Researcher: How does a binder grip a site where aromatic rings lie among charged and polar groups, needing both greasy contact and hydrogen-bond partners? That is the problem posed by the strands and neighbouring helices of this bacterial DUF1488 domain-containing protein.

The target sequence is: MSQFIGAFEVTSKLTGQTYPCRFSHMWNGIATRHADTIDTKFFVDGQALVVGLAHTAFVKFREKTGRDLTDREASFVAAEYLRERLEEADVRPLYDVAHNDVLRLITQVGIK

The starting minibinder, 89 residues long, is: SRFEEFLKELGDPDVSEGVLKMLEKLYERNKEAIFEFVRNRPGDIDKEDFAQVGLYLAMRMGYKIEERQYEKLKKIFYRMYEFVKRELQ

Modeller: The structures here are all computed, so every effect on binding is a prediction rather than a measurement. The binder's third helix lies across the target strand bearing His25 and Trp27, with its second and fourth helices adding contacts.

Researcher: Take E67Y/Y70I, in the fourth helix. Binder Glu67 touches and hydrogen-bonds to target His34, while binder Tyr70 rests on target Ile30 and Ala31. Stronger binder, weaker binder, or no change?

Modeller: A stronger binder, as predicted, and it becomes the current lead. Tyr67 keeps both interactions with target His34, and Ile70 touches only target Ala31. An aromatic partner may suit the histidine better, but the credit could belong to either mutation.

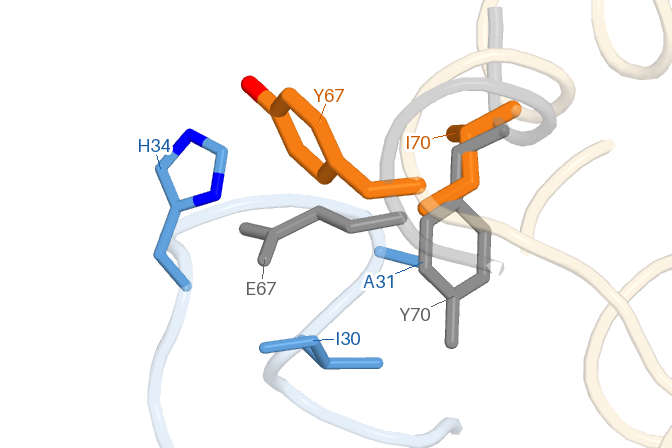
E67Y/Y70I beside target Ile30, Ala31 and His34, with old side chains gray, new ones orange and target residues blue. In every panel, a dashed line is a polar contact in that particular model; the text counts only contacts that most of the models share.

Researcher: Binder Phe37, in the second helix, leans against target His25. Does F37Y hurt binding?

Modeller: Yes, predicted binding suffers badly, and the variant has no reliable bound arrangement. The only addition is a hydroxyl, which may lack room or a hydrogen-bond partner there.

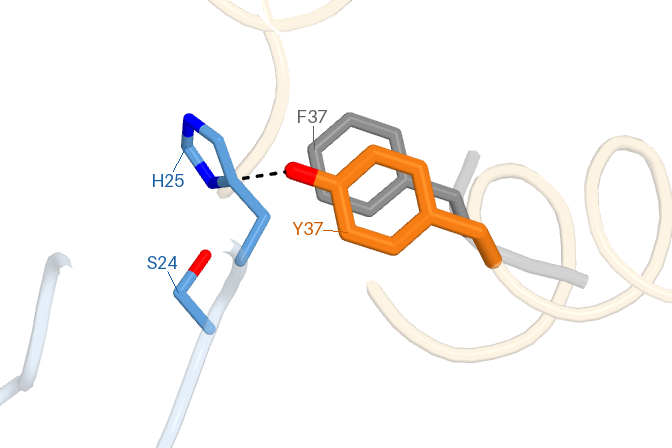
F37Y near target Ser24 and His25.

Researcher: In the third helix, binder Gln52 hydrogen-bonds to target His25 and touches target Trp27 and Thr32. With Q52A, is binding tightened or loosened?

Modeller: Seemingly neither, in the prediction, so the current lead stays. Ala52 retains only the Trp27 contact. Binder Ile70 leaves target Ala31, while binder Arg41 gains contact and a hydrogen bond with target Ser24, which perhaps offsets the losses.

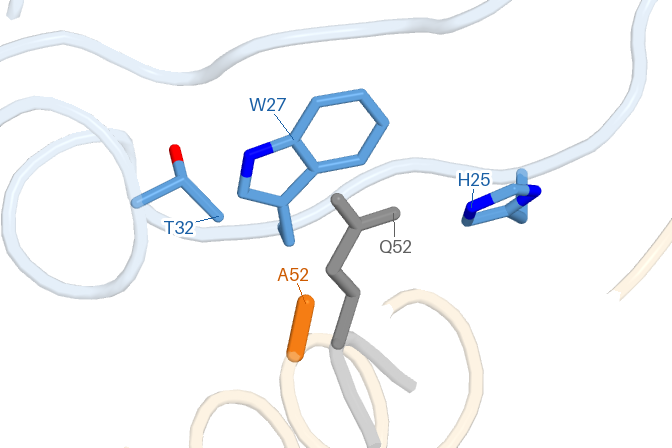
Q52A with target His25, Trp27 and Thr32.

Researcher: Binder Tyr56, on the same helix, lies against target Met26, Trp27 and Asp71, and hydrogen-bonds to that aspartate. Is Y56I an upgrade over the current lead?

Modeller: No, it is a large predicted downgrade, with no convincing placement on the target. Isoleucine has neither the broad ring nor the hydroxyl, so it probably gives up packing and polar bonding together.

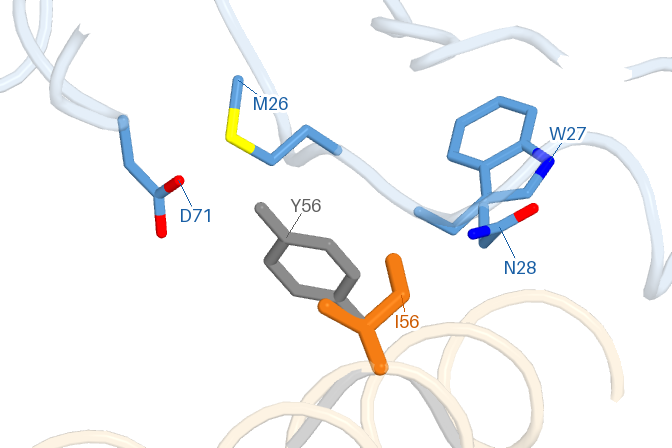
Y56I laid onto the earlier design's pose, with target Met26, Trp27, Asn28 and Asp71.

Researcher: G43M/Q52V changes a binder loop glycine with no lasting target contact, plus the glutamine that meets target His25, Trp27 and Thr32. Stronger, weaker, or unchanged?

Modeller: Predicted to be far weaker, without a dependable bound structure. Since alanine is tolerated at 52, losing glutamine seems an insufficient explanation. Valine's branching may sit poorly in the helix, or methionine may disturb the loop.

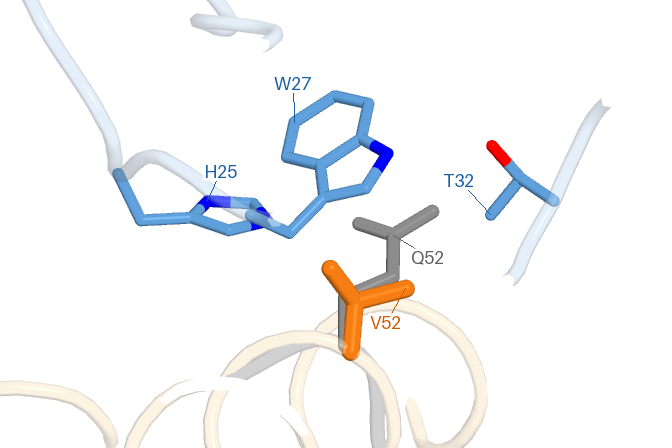
Q52V overlaid on the earlier design's pose, beside target His25, Trp27 and Thr32.

Researcher: F37L/G43F replaces the binder ring on target His25 and that same loop glycine. Does it hurt binding?

Modeller: Yes, computed binding is weaker. Leu37 makes no persistent contact, though the binder's new Phe43 reaches the target's Phe43 and Gly46. The loop contact may fail to repay the loss at His25, but the two effects are not separated.

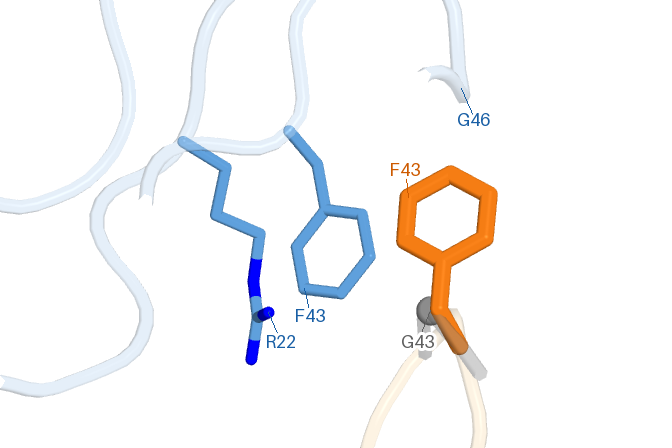
G43F near target Arg22, Phe43 and Gly46.

Researcher: Binder Arg60, in the third helix, forms a salt bridge with target Asp71. Does R60Y tighten or loosen binding?

Modeller: It loosens it greatly, by the look of the prediction, and no clear docking emerges. Neutral tyrosine cannot form the salt bridge, which suggests that a positive charge matters opposite this aspartate.

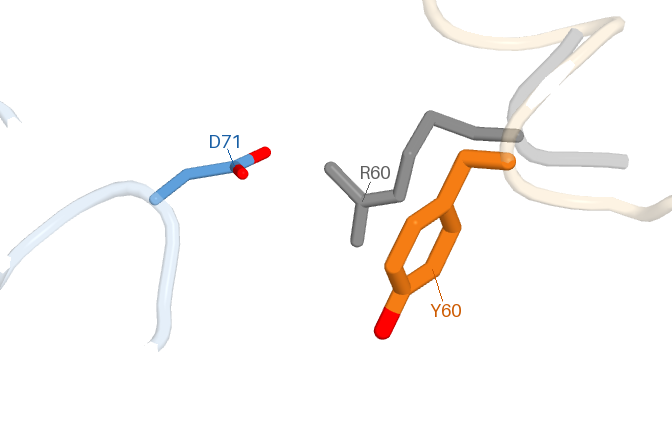
R60Y with target Asp71.

Researcher: In the fourth helix, binder Ile70 touches target Ala31, and binder Lys74 hydrogen-bonds to that alanine's backbone. Is I70L/K74Y an upgrade?

Modeller: No, it is a predicted downgrade. Leu70 and Tyr74 preserve those respective interactions, and binder Arg41 even adds contact and a hydrogen bond with target Ser24. The contacts do not explain the decline.

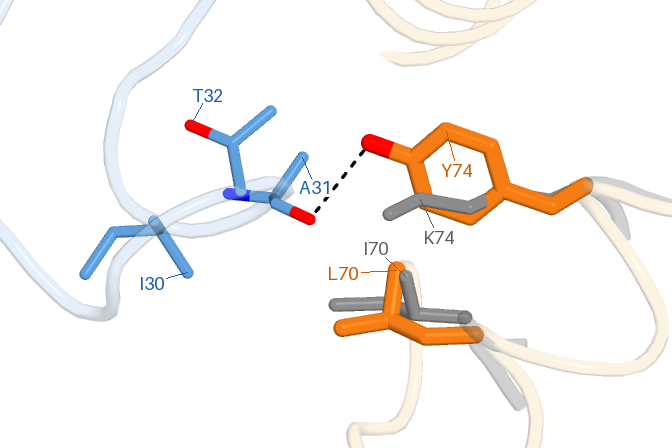
I70L/K74Y beside target Ile30, Ala31 and Thr32.

Researcher: Binder Asp44, in the loop, only grazes target Lys41 and Phe43. Where does D44L belong: stronger, weaker, or no change?

Modeller: Stronger in the prediction, and it joins E67Y/Y70I in the current lead. Leu44 settles against target Phe43. The backbone of binder Asn40 gains a hydrogen bond to target Arg22, and binder Arg41 touches target Ser24. A hydrocarbon side chain probably suits the phenyl ring better than a carboxylate, which is costly to strip of water.

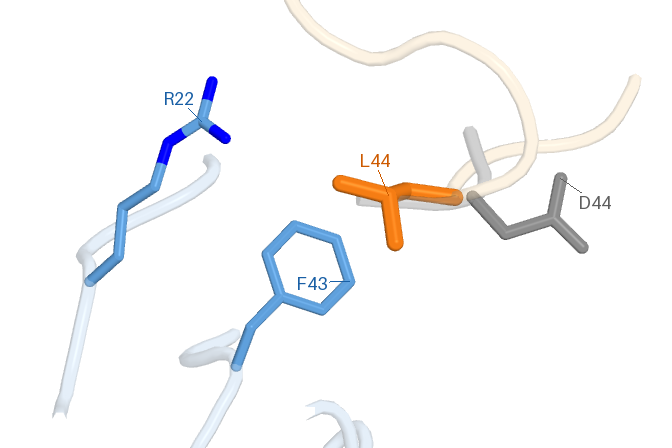
D44L near target Arg22 and Phe43.

Researcher: Binder Asp49, in the third helix, touches target His25 and forms a salt bridge with target Lys41. Binder Tyr67 now touches target Ile30 and His34, hydrogen-bonding to the latter. Does D49N/Y67A hurt binding?

Modeller: Yes, severely in the prediction, leaving no trustworthy complex. Asparagine removes the charge and alanine removes the ring and hydroxyl. Either loss could be responsible, or both.

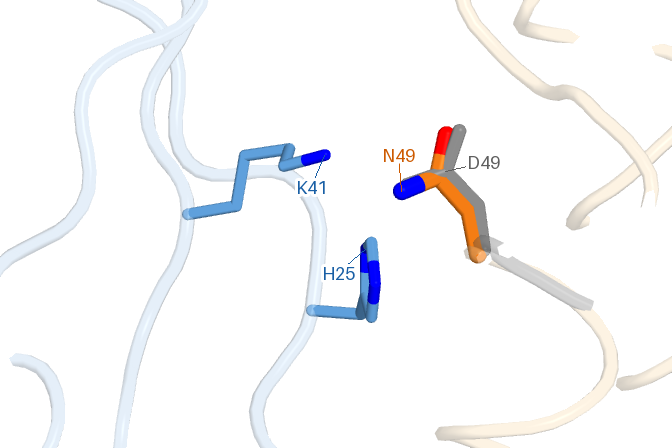
D49N placed on the earlier design's pose, with target His25 and Lys41.

Researcher: With Leu44 in the binder, its Phe37 still rests on target His25. Is binding tightened or loosened by F37Y in this setting?

Modeller: Modelled binding is sharply loosened, again without a settled position on the target. The repeat suggests a local problem with the hydroxyl that the altered loop cannot rescue.

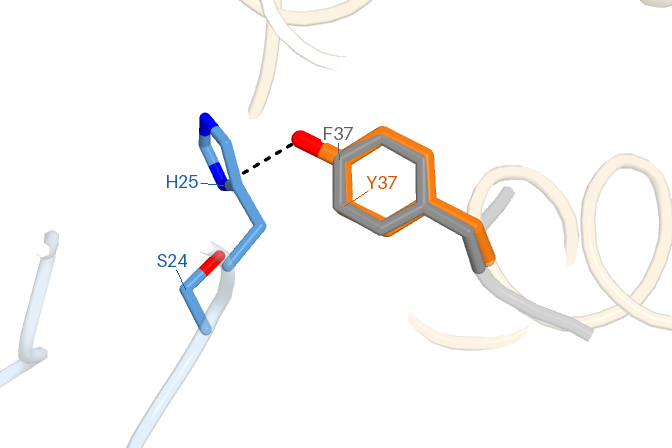
F37Y beside target Ser24 and His25.

Researcher: Binder Asn40, in the second helix, hydrogen-bonds through its backbone to target Arg22. Is N40D an upgrade?

Modeller: No, it is a sideways move in predicted binding and is not kept. Asp40 makes the same bond, plausibly because a backbone interaction depends little on the side chain. No salt bridge appears, despite the nearby arginine.

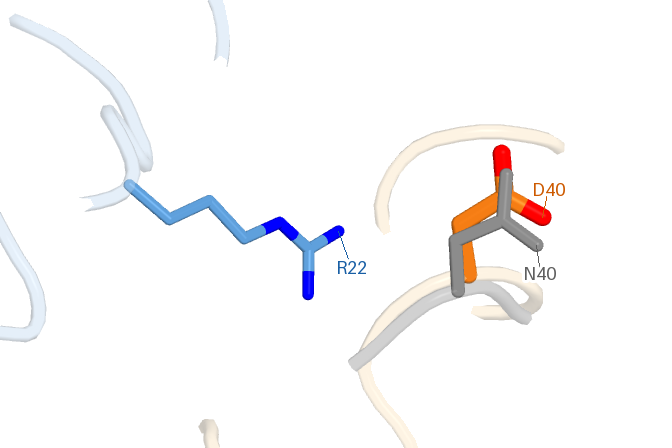
N40D with target Arg22.

Researcher: A33Y/R60K changes binder Ala33, a second-helix residue with no regular target contact, and the arginine that touches and pairs with target Asp71. Stronger binder, weaker binder, or no change?

Modeller: A far stronger predicted binder, and both mutations enter the current lead. Tyr33 reaches target Phe4, while Lys60 preserves the salt bridge. The added aromatic contact is an attractive explanation, although neither mutation is assessed alone.

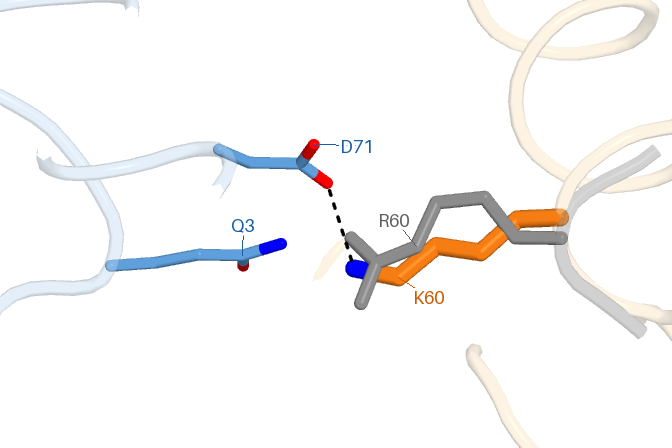
R60K near target Gln3 and Asp71.

Researcher: Does F37V, replacing the binder ring against target His25 with a small branched side chain, hurt binding?

Modeller: Yes, expected binding falls a long way. Val37 holds no stable contact with the target. Taken with leucine and tyrosine, this suggests that the position needs the reach and shape of a plain phenyl ring, beyond mere greasiness.

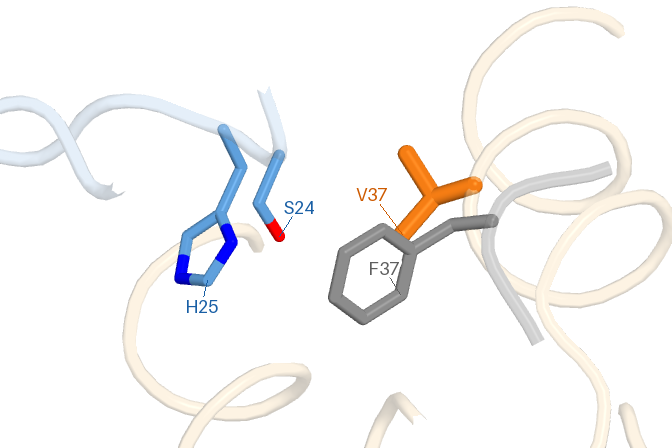
F37V with target Ser24 and His25.

Researcher: Binder Arg41, in the loop, touches target Ser24 and hydrogen-bonds to its backbone, but sits near the like charge of target Arg22. Binder Asp49 still meets target His25 and Lys41. Does R41L/D49Q tighten or loosen binding?

Modeller: It is predicted to loosen it greatly, and the bound arrangement becomes uncertain. Any relief of repulsion is apparently outweighed, perhaps by losing the arginine's hydrogen bond, the aspartate's salt bridge, or both.

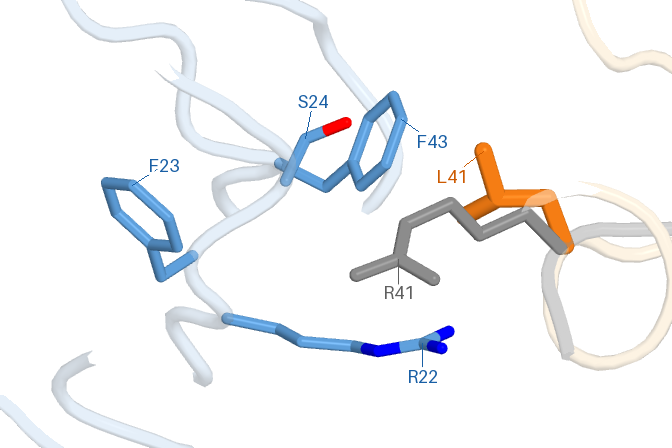
R41L superimposed on the earlier design's pose, with target Arg22, Phe23, Ser24 and Phe43.

Researcher: Binder Gln52 still hydrogen-bonds to target His25 and lies against target Trp27 and Thr32. Is Q52M an upgrade?

Modeller: No, it is a steep computed downgrade. Met52 keeps the Trp27 and Thr32 contacts but lacks the hydrogen bond, and binder Ile70 and Lys74 both let go of target Ala31. Alanine also lacks that bond and is tolerated, so the likelier trouble is nonpolar bulk shifting the fourth helix.

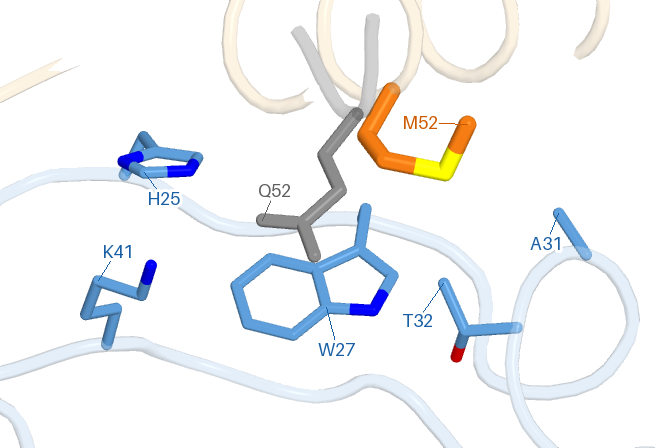
Q52M among target His25, Trp27, Ala31, Thr32 and Lys41.

Researcher: Binder Leu44 rests on target Phe43, and binder Met59, in the third helix, on target Asn28. How would you sort L44F/M59Y: stronger, weaker, or unchanged?

Modeller: Much weaker, as modelled. Phe44 still meets target Phe43, but Tyr59 only brushes target Asn28 and His55, and binder Asn40 loses its backbone bond to target Arg22. One or both rigid rings may fit less well than the more adaptable side chains they replace.

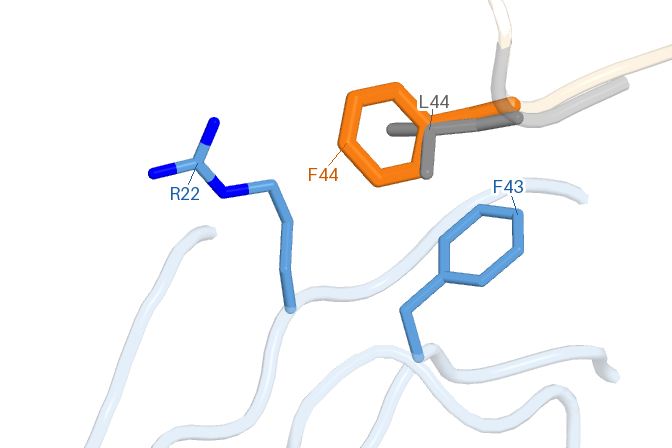
L44F beside target Arg22 and Phe43.

Researcher: Q52Y/Y67N changes the binder glutamine at target His25, Trp27 and Thr32, and the binder tyrosine bonded to target His34. Does it hurt binding?

Modeller: Yes, the predicted loss is large. Tyr52 touches Trp27 and Thr32 without bonding to His25, Asn67 has no consistent contact, and binder Ile70 and Lys74 lose target Ala31. Binder Tyr33 gains contact with target Gln3, and binder Arg41 a hydrogen bond to target Ser24, but these do not compensate. Bulk at 52 may again be at fault, though losing His34 could contribute.

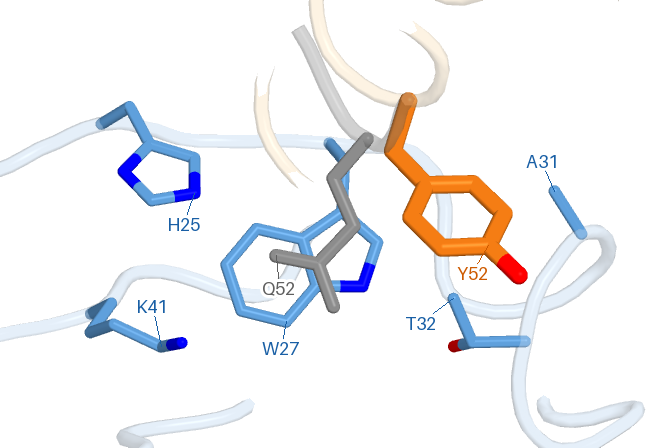
Q52Y among target His25, Trp27, Ala31, Thr32 and Lys41.

Researcher: D49T replaces the binder aspartate that touches target His25 and pairs with target Lys41. Is binding tightened or loosened?

Modeller: Greatly loosened, according to the prediction, with no credible docking. This single mutation points to a need for the aspartate, probably for its charge. That fits the paired variants carrying neutral asparagine or glutamine there.

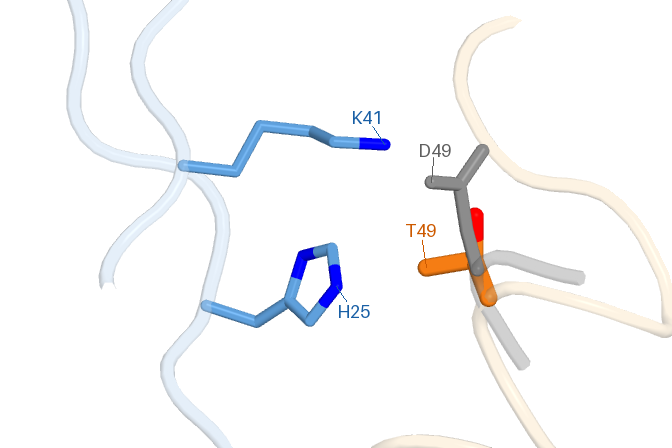
D49T near target His25 and Lys41.

Researcher: Which design comes out best overall?

Modeller: The one carrying A33Y/D44L/R60K/E67Y/Y70I. It is predicted to bind far better than the start, and its interface is modelled with confidence.

Its sequence is: SRFEEFLKELGDPDVSEGVLKMLEKLYERNKEYIFEFVRNRPGLIDKEDFAQVGLYLAMKMGYKIEYRQIEKLKKIFYRMYEFVKRELQ

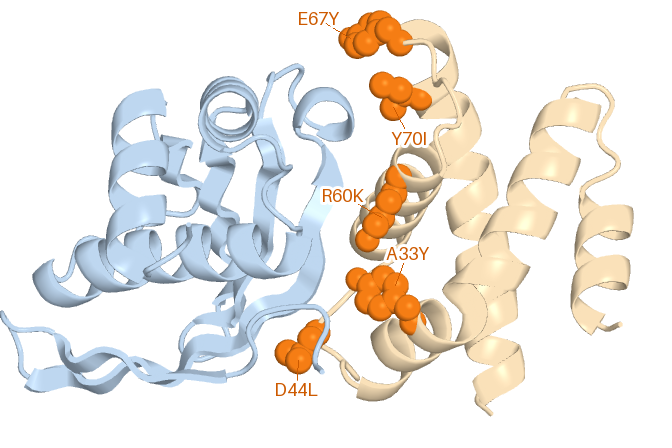
The whole final complex, with the target pale blue, the binder pale orange and side chains that differ from the start as orange spheres.

Researcher: What does this target want from a binder?

Modeller: The predictions favor an aromatic centre flanked by complementary charges. On the binder, that means phenylalanine at 37 against target His25, and tyrosine at 56 across target Met26 and Trp27, hydrogen-bonded to target Asp71. They also favor aspartate at 49 facing target Lys41, and lysine or arginine at 60 facing target Asp71.

Around that centre, they favor binder Leu44 against target Phe43. Binder Tyr33 on target Phe4 and binder Tyr67 on target His34 also look useful, though each is supported only as part of a pair. Binder Ile70 and Lys74 hold target Ala31, while binder position 40 works through its backbone and accepts asparagine or aspartate.

The predictions argue against neutralizing either salt bridge, adding a hydroxyl at 37, trading the rings at 37 or 56 for aliphatic side chains, or putting rings at 44 and 59 together. At binder position 52, they favor glutamine or alanine over a bulky hydrophobic residue.